Our target is the tail fiber assembly protein from Erwinia pyrifoliae.

The target sequence: MKKYGIFKNYIPTPGTHAGALAAQFSAQFICDAQGNDWYELQHSFSDDTIKIVYDSAGVIQCASTDASTLWPSDACIAEINKNQLPKDFELPINTDGWQFDGKKIVPRAYTQEELQEKAGLIKENLLQLASDKIAPLRDAQELDIATDNEINELKLWMTYRVQINRIDITNAPNIKWPGMPDVSRR

The starting minibinder: GEKKRSVVIKEEGYPFLILIIVDDDGNVSTEIGLPFPKISKRKERRVKRKIRKKLPAIVKFVLNN

Backbone model:
């Protein structure tokens, strides 16, 4: 198993091709602990493997079959055979729920603090969504031009926003999120 | 076989990095983020517009070594 890291920024030698690229275009350069440049290292991997980028806690940040799409800054990289992937692991990664234990990809074990932070972000996003829906509907009502459908939609979104605001994130992960208003009718 | 070439640049005024990939046929793709999280399509278009003028020079430099 090929593993490299931690990758840190470095400044290429002035006067080289790399140094000119850095000077002219602000190109960034990273190397592993042994001084191996990432642009060169990425060609050492097989096309048939998965490359995973993970932080010091082992949390997988991104992954690809194509190393040229990855930038393992302040992170490590490992080459994983496709037959070693967990059942539910998919590319591209759309979750923060995976970690690398030094040998294989496993489900992430979250702390209580991490679970509450995730719930807090969900709550904040839902409050913003509800506020964005409410604003134009409230304007229409205030200008006395709201349709009956708009008045009903406004009530639904305001009710939803109140319910979301009352969610206690210290109950994470045991949170029952209220259902979003169904406004897909005609 | 030969391989895609890439470069990551830091555009002044943005907290994001820009990944530029050039394939064997000379086709260019860009990805924007830190360390490449998704950004809004509106912001992505603005950043791509700002780098468009210098992209040919970057690509030529990357390919000539």
């Amino acid at each position: 198993m090929k593993k490299y890291g931690i990758f840190k920024n470095y400044i290429p030698t002035p006067g080289t091709h790399a140094g000119a690229l850095a000077a002219q275009f602000s190109a960034q350069f990273i190397c592993d602990a042994q001084g191996n440049d990432w642009y060169e290292l990425q060609h050492s991997f097989s096309d048939d493997t998965i490359k995973i980028v993970y932080d010091s806690a082992g949390v997988i940040q991104c992954a690809s079959t194509d190393a040229s799409t990855l930038w393992p800054s302040d992170a490590c990289i490992a080459e994983i055979n496709k037959n070693q992937l967990p059942k539910d692991f998919e590319l591209p990664i759309n979750t923060d729920g995976w970690q690398f234990d030094g040998k294989k990809i496993v489900p992430r074990a979250y702390t209580q603090e991490e679970l509450q932070e995730k719930a807090g972000l969900i709550k904040e996003n839902l409050l913003q969504l509800a506020s964005d829906k409410i604003a134009p509907l409230r304007d229409a009502q205030e200008l006395d031009i709201a349709t009956d459908n708009e008045i009903n939609e406004l009530k639904l979104w305001m009710t939803y926003r109140v319910q979301i605001n009352r969610i206690d994130i210290t109950n994470a992960p045991n949170i029952k999120w209220p259902g979003m208003p169904d406004v897909s009718r005609r | 076989g030969e391989k895609k070439r890439s470069v990551v640049i830091k555009e002044e005024g943005y907290p994001f990095l820009i990944l530029i990939i050039v394939d064997d046929d000379g086709n260019v793709s860009t990805e924007i983020g830190l360390p490449f999280p998704k950004i809004s399509k509106r912001k992505e278009r603005r950043v791509k517009r700002k780098i468009r003028k210098k992209l040919p020079a970057i690509v030529k430099f990357v390919l000539n070594n």

Nothing here is measured: the structures are computed, and every effect on binding is a judgment drawn from those models.

We begin with I9K, and with it the binder likely ranks far below the starting design, which serves as our reference. In the binder's first strand, I9 rests against the target's A27. With lysine there, the model cannot settle on a bound arrangement. A plausible reading is that a charge is poorly tolerated against this small nonpolar side chain. We keep isoleucine.

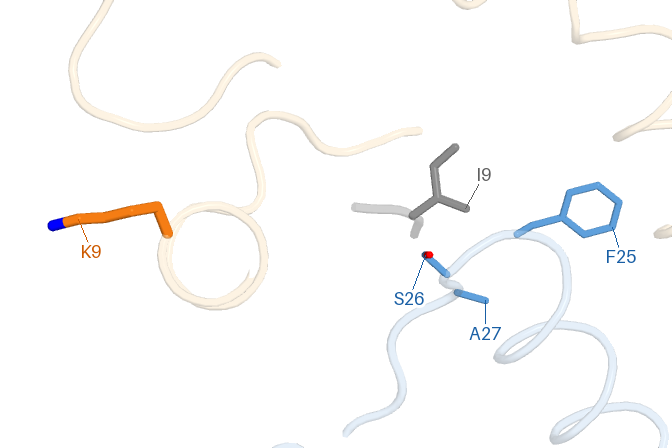
Substitution I9K, laid onto the reference pose near the target's F25, S26 and A27, with the old side chain gray, the new one orange and target residues blue. Here and below, any dashes link polar atoms that lie close in one sampled model; the discussion ignores those that don't recur across predictions.

Next is E31D, whose predicted interface is about as good as the reference's. E31, in the third strand, only grazes the target's T69, and the shorter aspartate has no consistent partner. That marginal contact seems dispensable, and the reference stands.

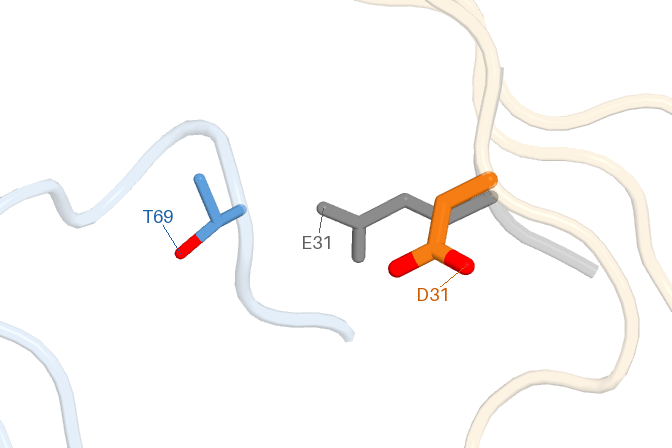
Substitution E31D beside the target's T69.

With A57G in place, the modelled binder appears to match the reference. This helix alanine lies against the target's F25, and removing its methyl group leaves only a faint touch. The methyl apparently adds little, but nothing is gained by removing it, so it stays.

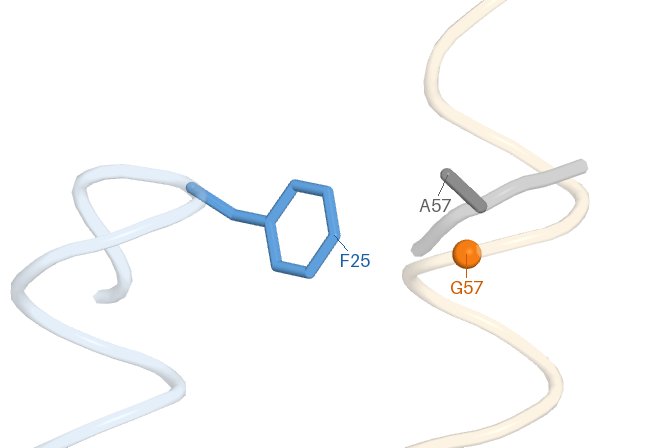
Substitution A57G beside the target's F25.

Once V62I is in the sequence, affinity is expected to be about the same. Further along the helix, V62 just reaches the target's L21, and isoleucine's extra carbon makes a fuller contact. So a new hydrophobic contact need not bring an advantage, and we do not adopt it.

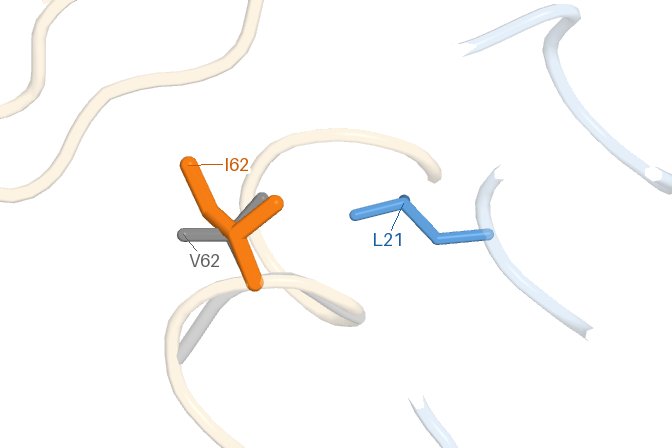
Substitution V62I beside the target's L21.

With V8L, the binder likely ranks below the reference. V8, in the first strand, pairs its backbone with the target's Q28, takes a backbone hydrogen bond with Y39, and sits against Q28 and W71. Leucine keeps all of this, and the binder's I21 even gains contact with the target's S68. The contacts do not explain the loss, though leucine may be too bulky or less suited to a strand.

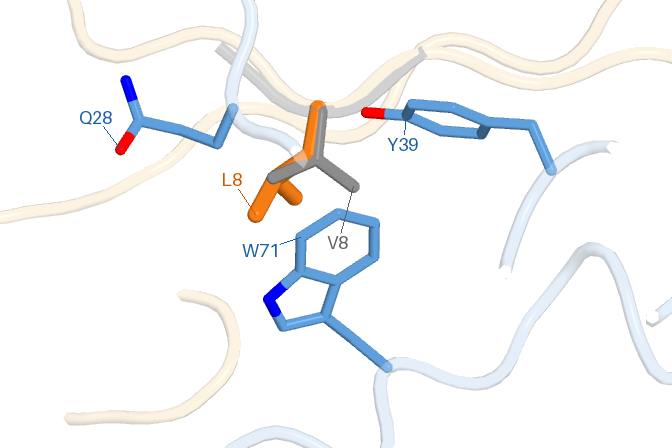
Substitution V8L among the target's Q28, Y39 and W71.

Now a pair, P35E and F61L, and the computed interface comes out worse. In a binder loop, glutamate leans on the target's W71 more than proline does. On the helix, F61 spans the target's H17, A20, L21 and F25. Leucine loses A20 but keeps the rest, including a backbone hydrogen bond with H17, while the binder's K54 gains contact with F25. Either reduced coverage of this patch or a charge beside tryptophan could be responsible.

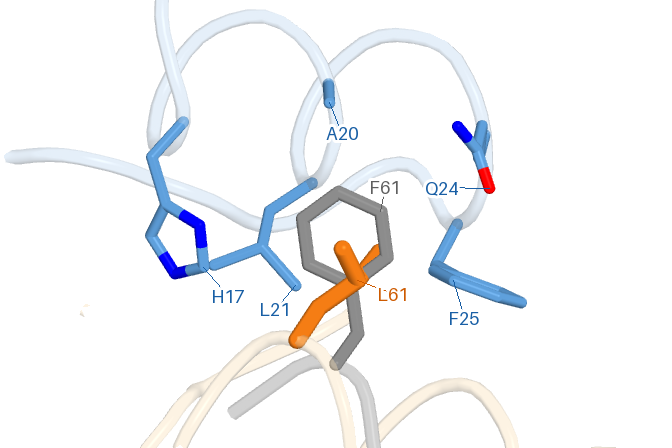
Substitution F61L among the target's H17, A20, L21, Q24 and F25.

With K3L and I58R in place, the modelled binder appears to fall far short of the reference. The first strand loses K3's contact with the target's H43. On the helix, arginine still meets the target's F25, as isoleucine does, but the binder shifts. Its I9 leaves A27, its L19 leaves T69, and its K10 loses a backbone hydrogen bond with S26. A charge in the helix's nonpolar face may be disruptive, although the two substitutions are not separated here.

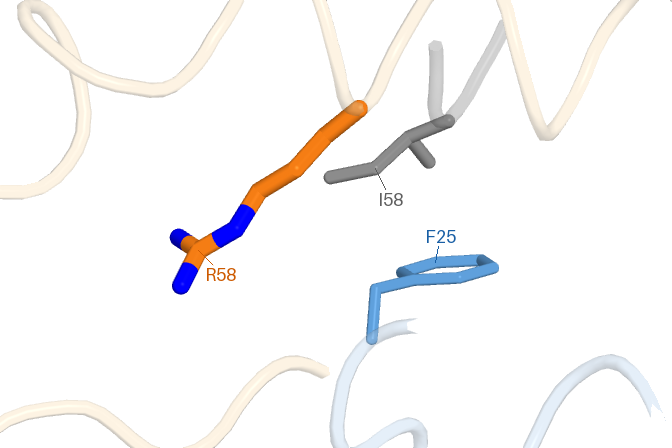
Substitution I58R beside the target's F25.

Once V8T is introduced, predicted affinity is essentially unchanged. Threonine preserves the hydrogen bonds with the target's Q28 and Y39 and the contact with W71, giving up only the packing against Q28. Set beside leucine, this suggests that a compact, beta-branched shape matters more here than being entirely nonpolar. Valine remains in the reference.

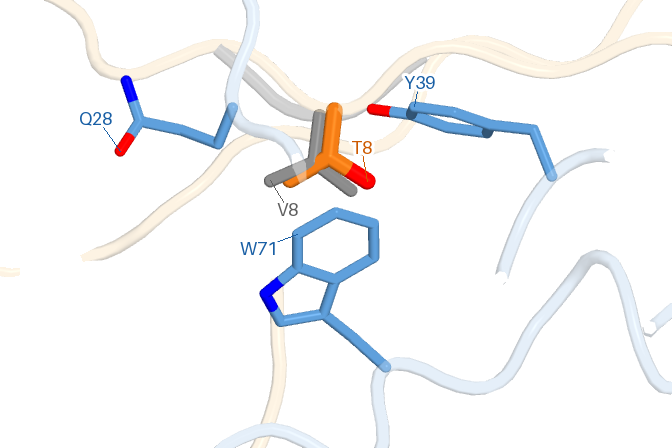
Substitution V8T among the target's Q28, Y39 and W71.

With K4E and I9K together, the binder likely ranks far below the reference, and no reliable complex emerges. K4 normally forms a salt bridge with the target's D66, which glutamate would be expected to repel. But I9K alone already has this effect, so we cannot tell what the charge reversal costs.

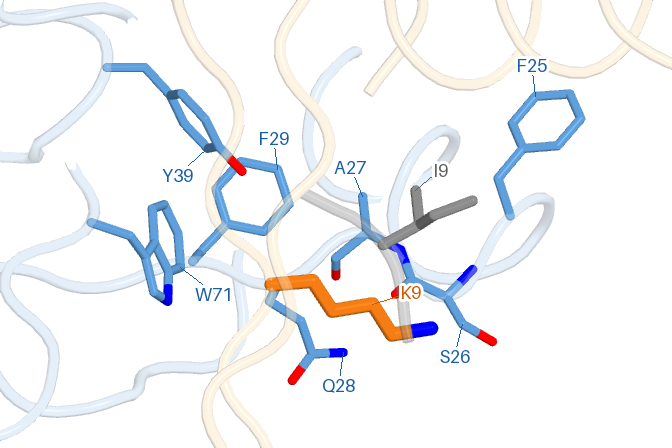
Substitution I9K, laid onto the reference pose near the target's F25, S26, A27, Q28, Y39 and W71.

For L17A with E31Q, the predicted interface is weaker than the reference's. L17, in the second strand, lies against the target's W71, and alanine no longer reaches the target. Glutamine at 31 brushes T69 much as glutamate does. Since position 31 tolerates aspartate, the missing leucine is the likelier cause, though that is an inference.

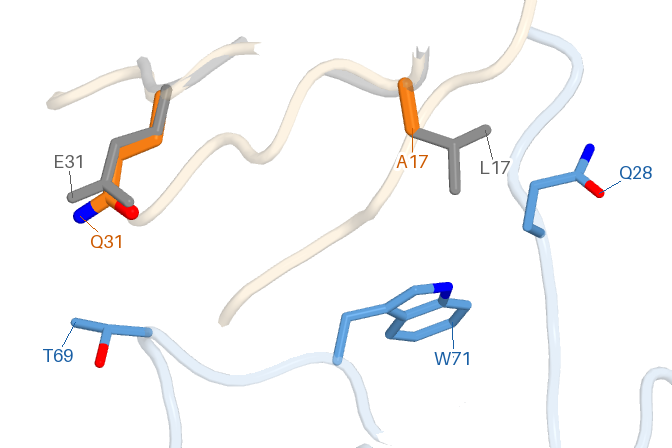
Substitutions L17A and E31Q near the target's Q28, T69 and W71.

With V7S in place, the modelled binder appears to do far worse than the reference. V7, in the first strand, nestles against the target's L21 and A27, and with serine the binding mode becomes uncertain. A small polar side chain probably offers these residues too little nonpolar surface.

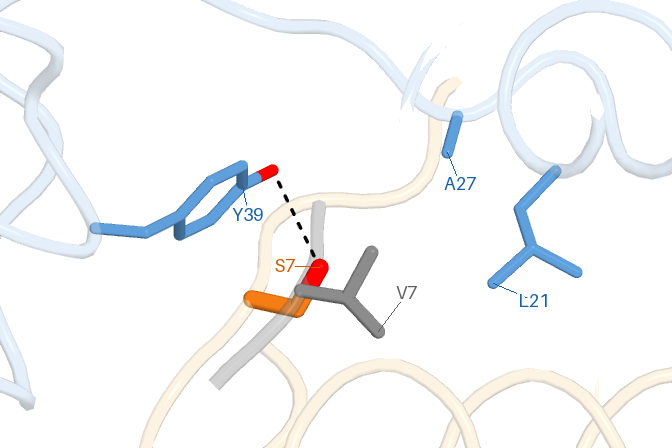
Substitution V7S near the target's L21, A27 and Y39.

Once E31F and I58R are both present, affinity is expected to be lower. Phenylalanine loses even the light touch on the target's T69, while arginine again takes isoleucine's place against F25. Two different pairs containing I58R have now lost ground, which casts suspicion on the arginine without isolating it.

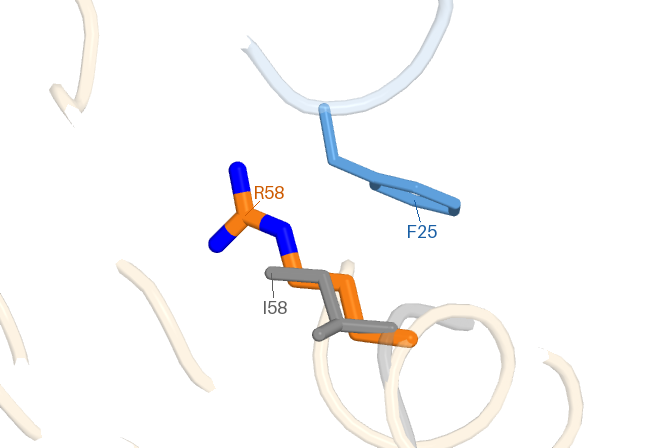
Substitution I58R next to the target's F25.

With K3R and I21L, the binder likely ranks alongside the reference. Arginine gives up the contact with the target's H43, and the binder's residue 21, in the second strand, trades the target's T69 for S68. Neither original contact looks essential. Our reference is still the starting design.

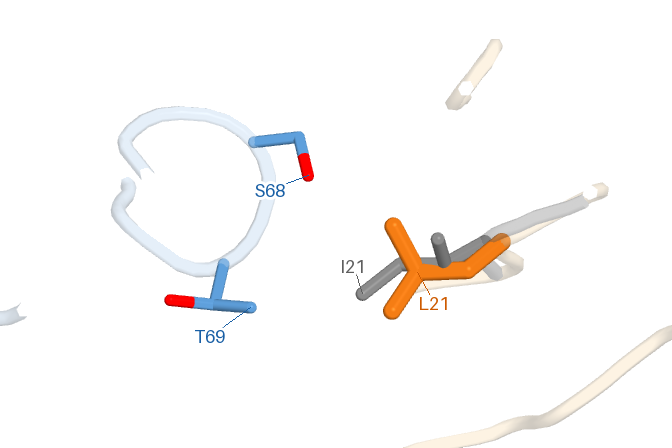
Substitution I21L near the target's S68 and T69.

For P35L with I58L, the computed interface is better than the reference's. Leucine at 35 settles against the target's W71, which proline only skims, and leucine at 58 maintains the contact with F25. In the first strand, S6 gains contact with the target's S68 and I9 with S26, while V7 loosens from A27. Glutamate at 35 also reaches W71, so the nonpolar character of the contact may be what counts. We cannot divide the credit, and both substitutions go into the new reference.

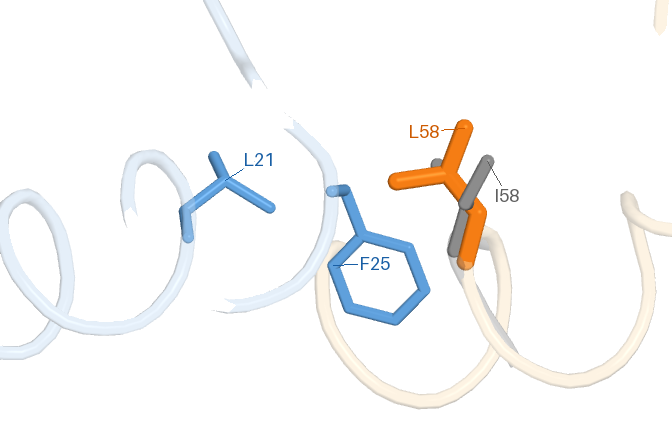
Substitution I58L near the target's L21 and F25.

With G33R added, the modelled binder appears to outbind that reference. Glycine in the third strand has no lasting contact, and arginine merely brushes the target's T69, so the benefit may be indirect. The binder's S6 switches its hydrogen bond from the target's Q42 to the backbone of S68. The binder's L17 gains T69 as its I21 loses it, and V62 closes on the target's L21 as V7 eases away. Replacing a flexible glycine may steady the sheet. We carry G33R forward.

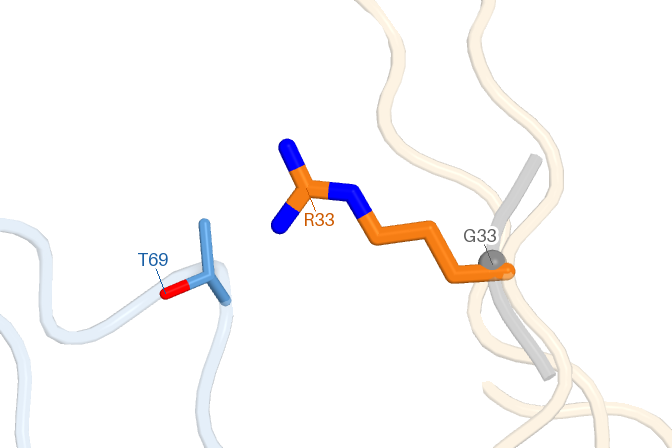
Substitution G33R beside the target's T69.

Once K4R is in the sequence, predicted affinity stays about level. Arginine forms the same salt bridge with the target's D66 as lysine, so either positive side chain seems to serve. We keep lysine.

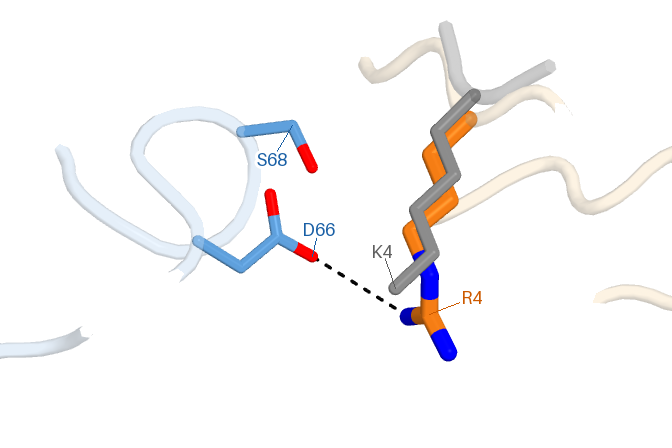
Substitution K4R near the target's D66 and S68.

With V7R, the binder likely ranks on a par with the reference. By now V7 sits only loosely against the target's L21, A27 and Y39. Arginine lies along L21 and Y39, while the binder's V62 loses its hold on L21. Its long carbon chain may supply the surface that serine lacks, though the reference has also changed since that trial. Valine stays.

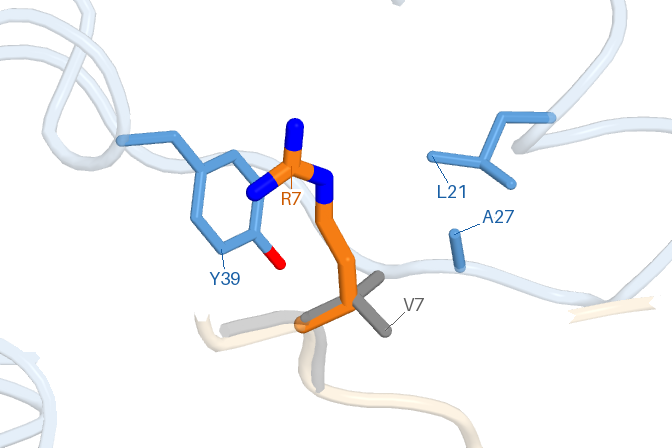
Substitution V7R among the target's L21, A27 and Y39.

For K54M with N65L, the predicted interface is far worse than the reference's. Locally, little changes: residue 54 on the helix still skims the target's F25, and the terminal residue 65 still meets H17. Elsewhere, the binder's S6 returns from S68 to Q42, I9 loses A27, and L17 loses T69, while V7 regains A27 and I21 regains T69. This partly reverses the earlier rearrangement, but the contacts do not show why, or which substitution is responsible.

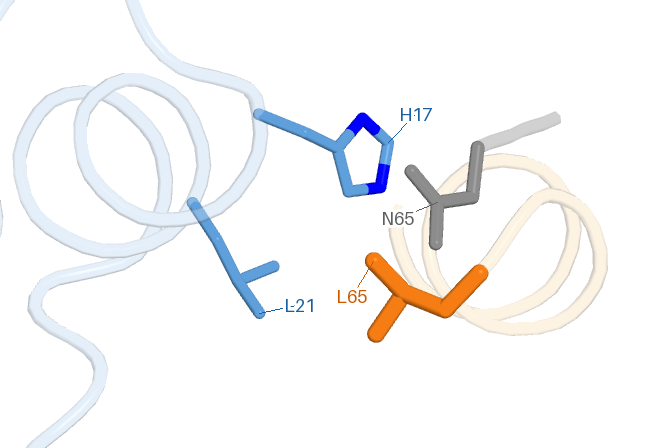
Substitution N65L near the target's H17 and L21.

The best design, then, carries G33R, P35L and I58L. It is predicted to bind far better than the start, with a confidently modelled interface.

Its sequence: GEKKRSVVIKEEGYPFLILIIVDDDGNVSTEIRLLFPKISKRKERRVKRKIRKKLPALVKFVLNN

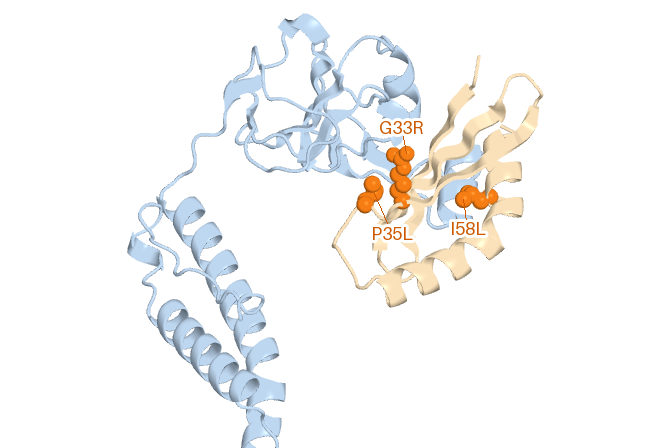
The final complex, with the target pale blue, the binder pale orange and side chains that differ from the start as orange spheres.

So what does this target want? The predictions favor a binder strand that pairs with the target's Q28 and S26 through the backbones of positions 8 and 10. Along it, they favor valine or threonine at 8, isoleucine at 9 against A27, and valine or, in the improved design, arginine at 7. A positive residue at 4 meets D66, and serine at 6 bonds to the backbone of S68.

They also favor a largely nonpolar helix face over the target's H17, A20, L21 and F25, with F61 at its center and L58 and V62 alongside. The best design has leucine at 35 against W71, leucine at 17 against T69, and arginine in place of glycine at 33.

The clearest things to avoid are lysine at 9, serine at 7 and leucine at 8. Arginine at 58, smaller side chains at 17 or 61, and K54M with N65L are also suspect, though we see them only in paired substitutions.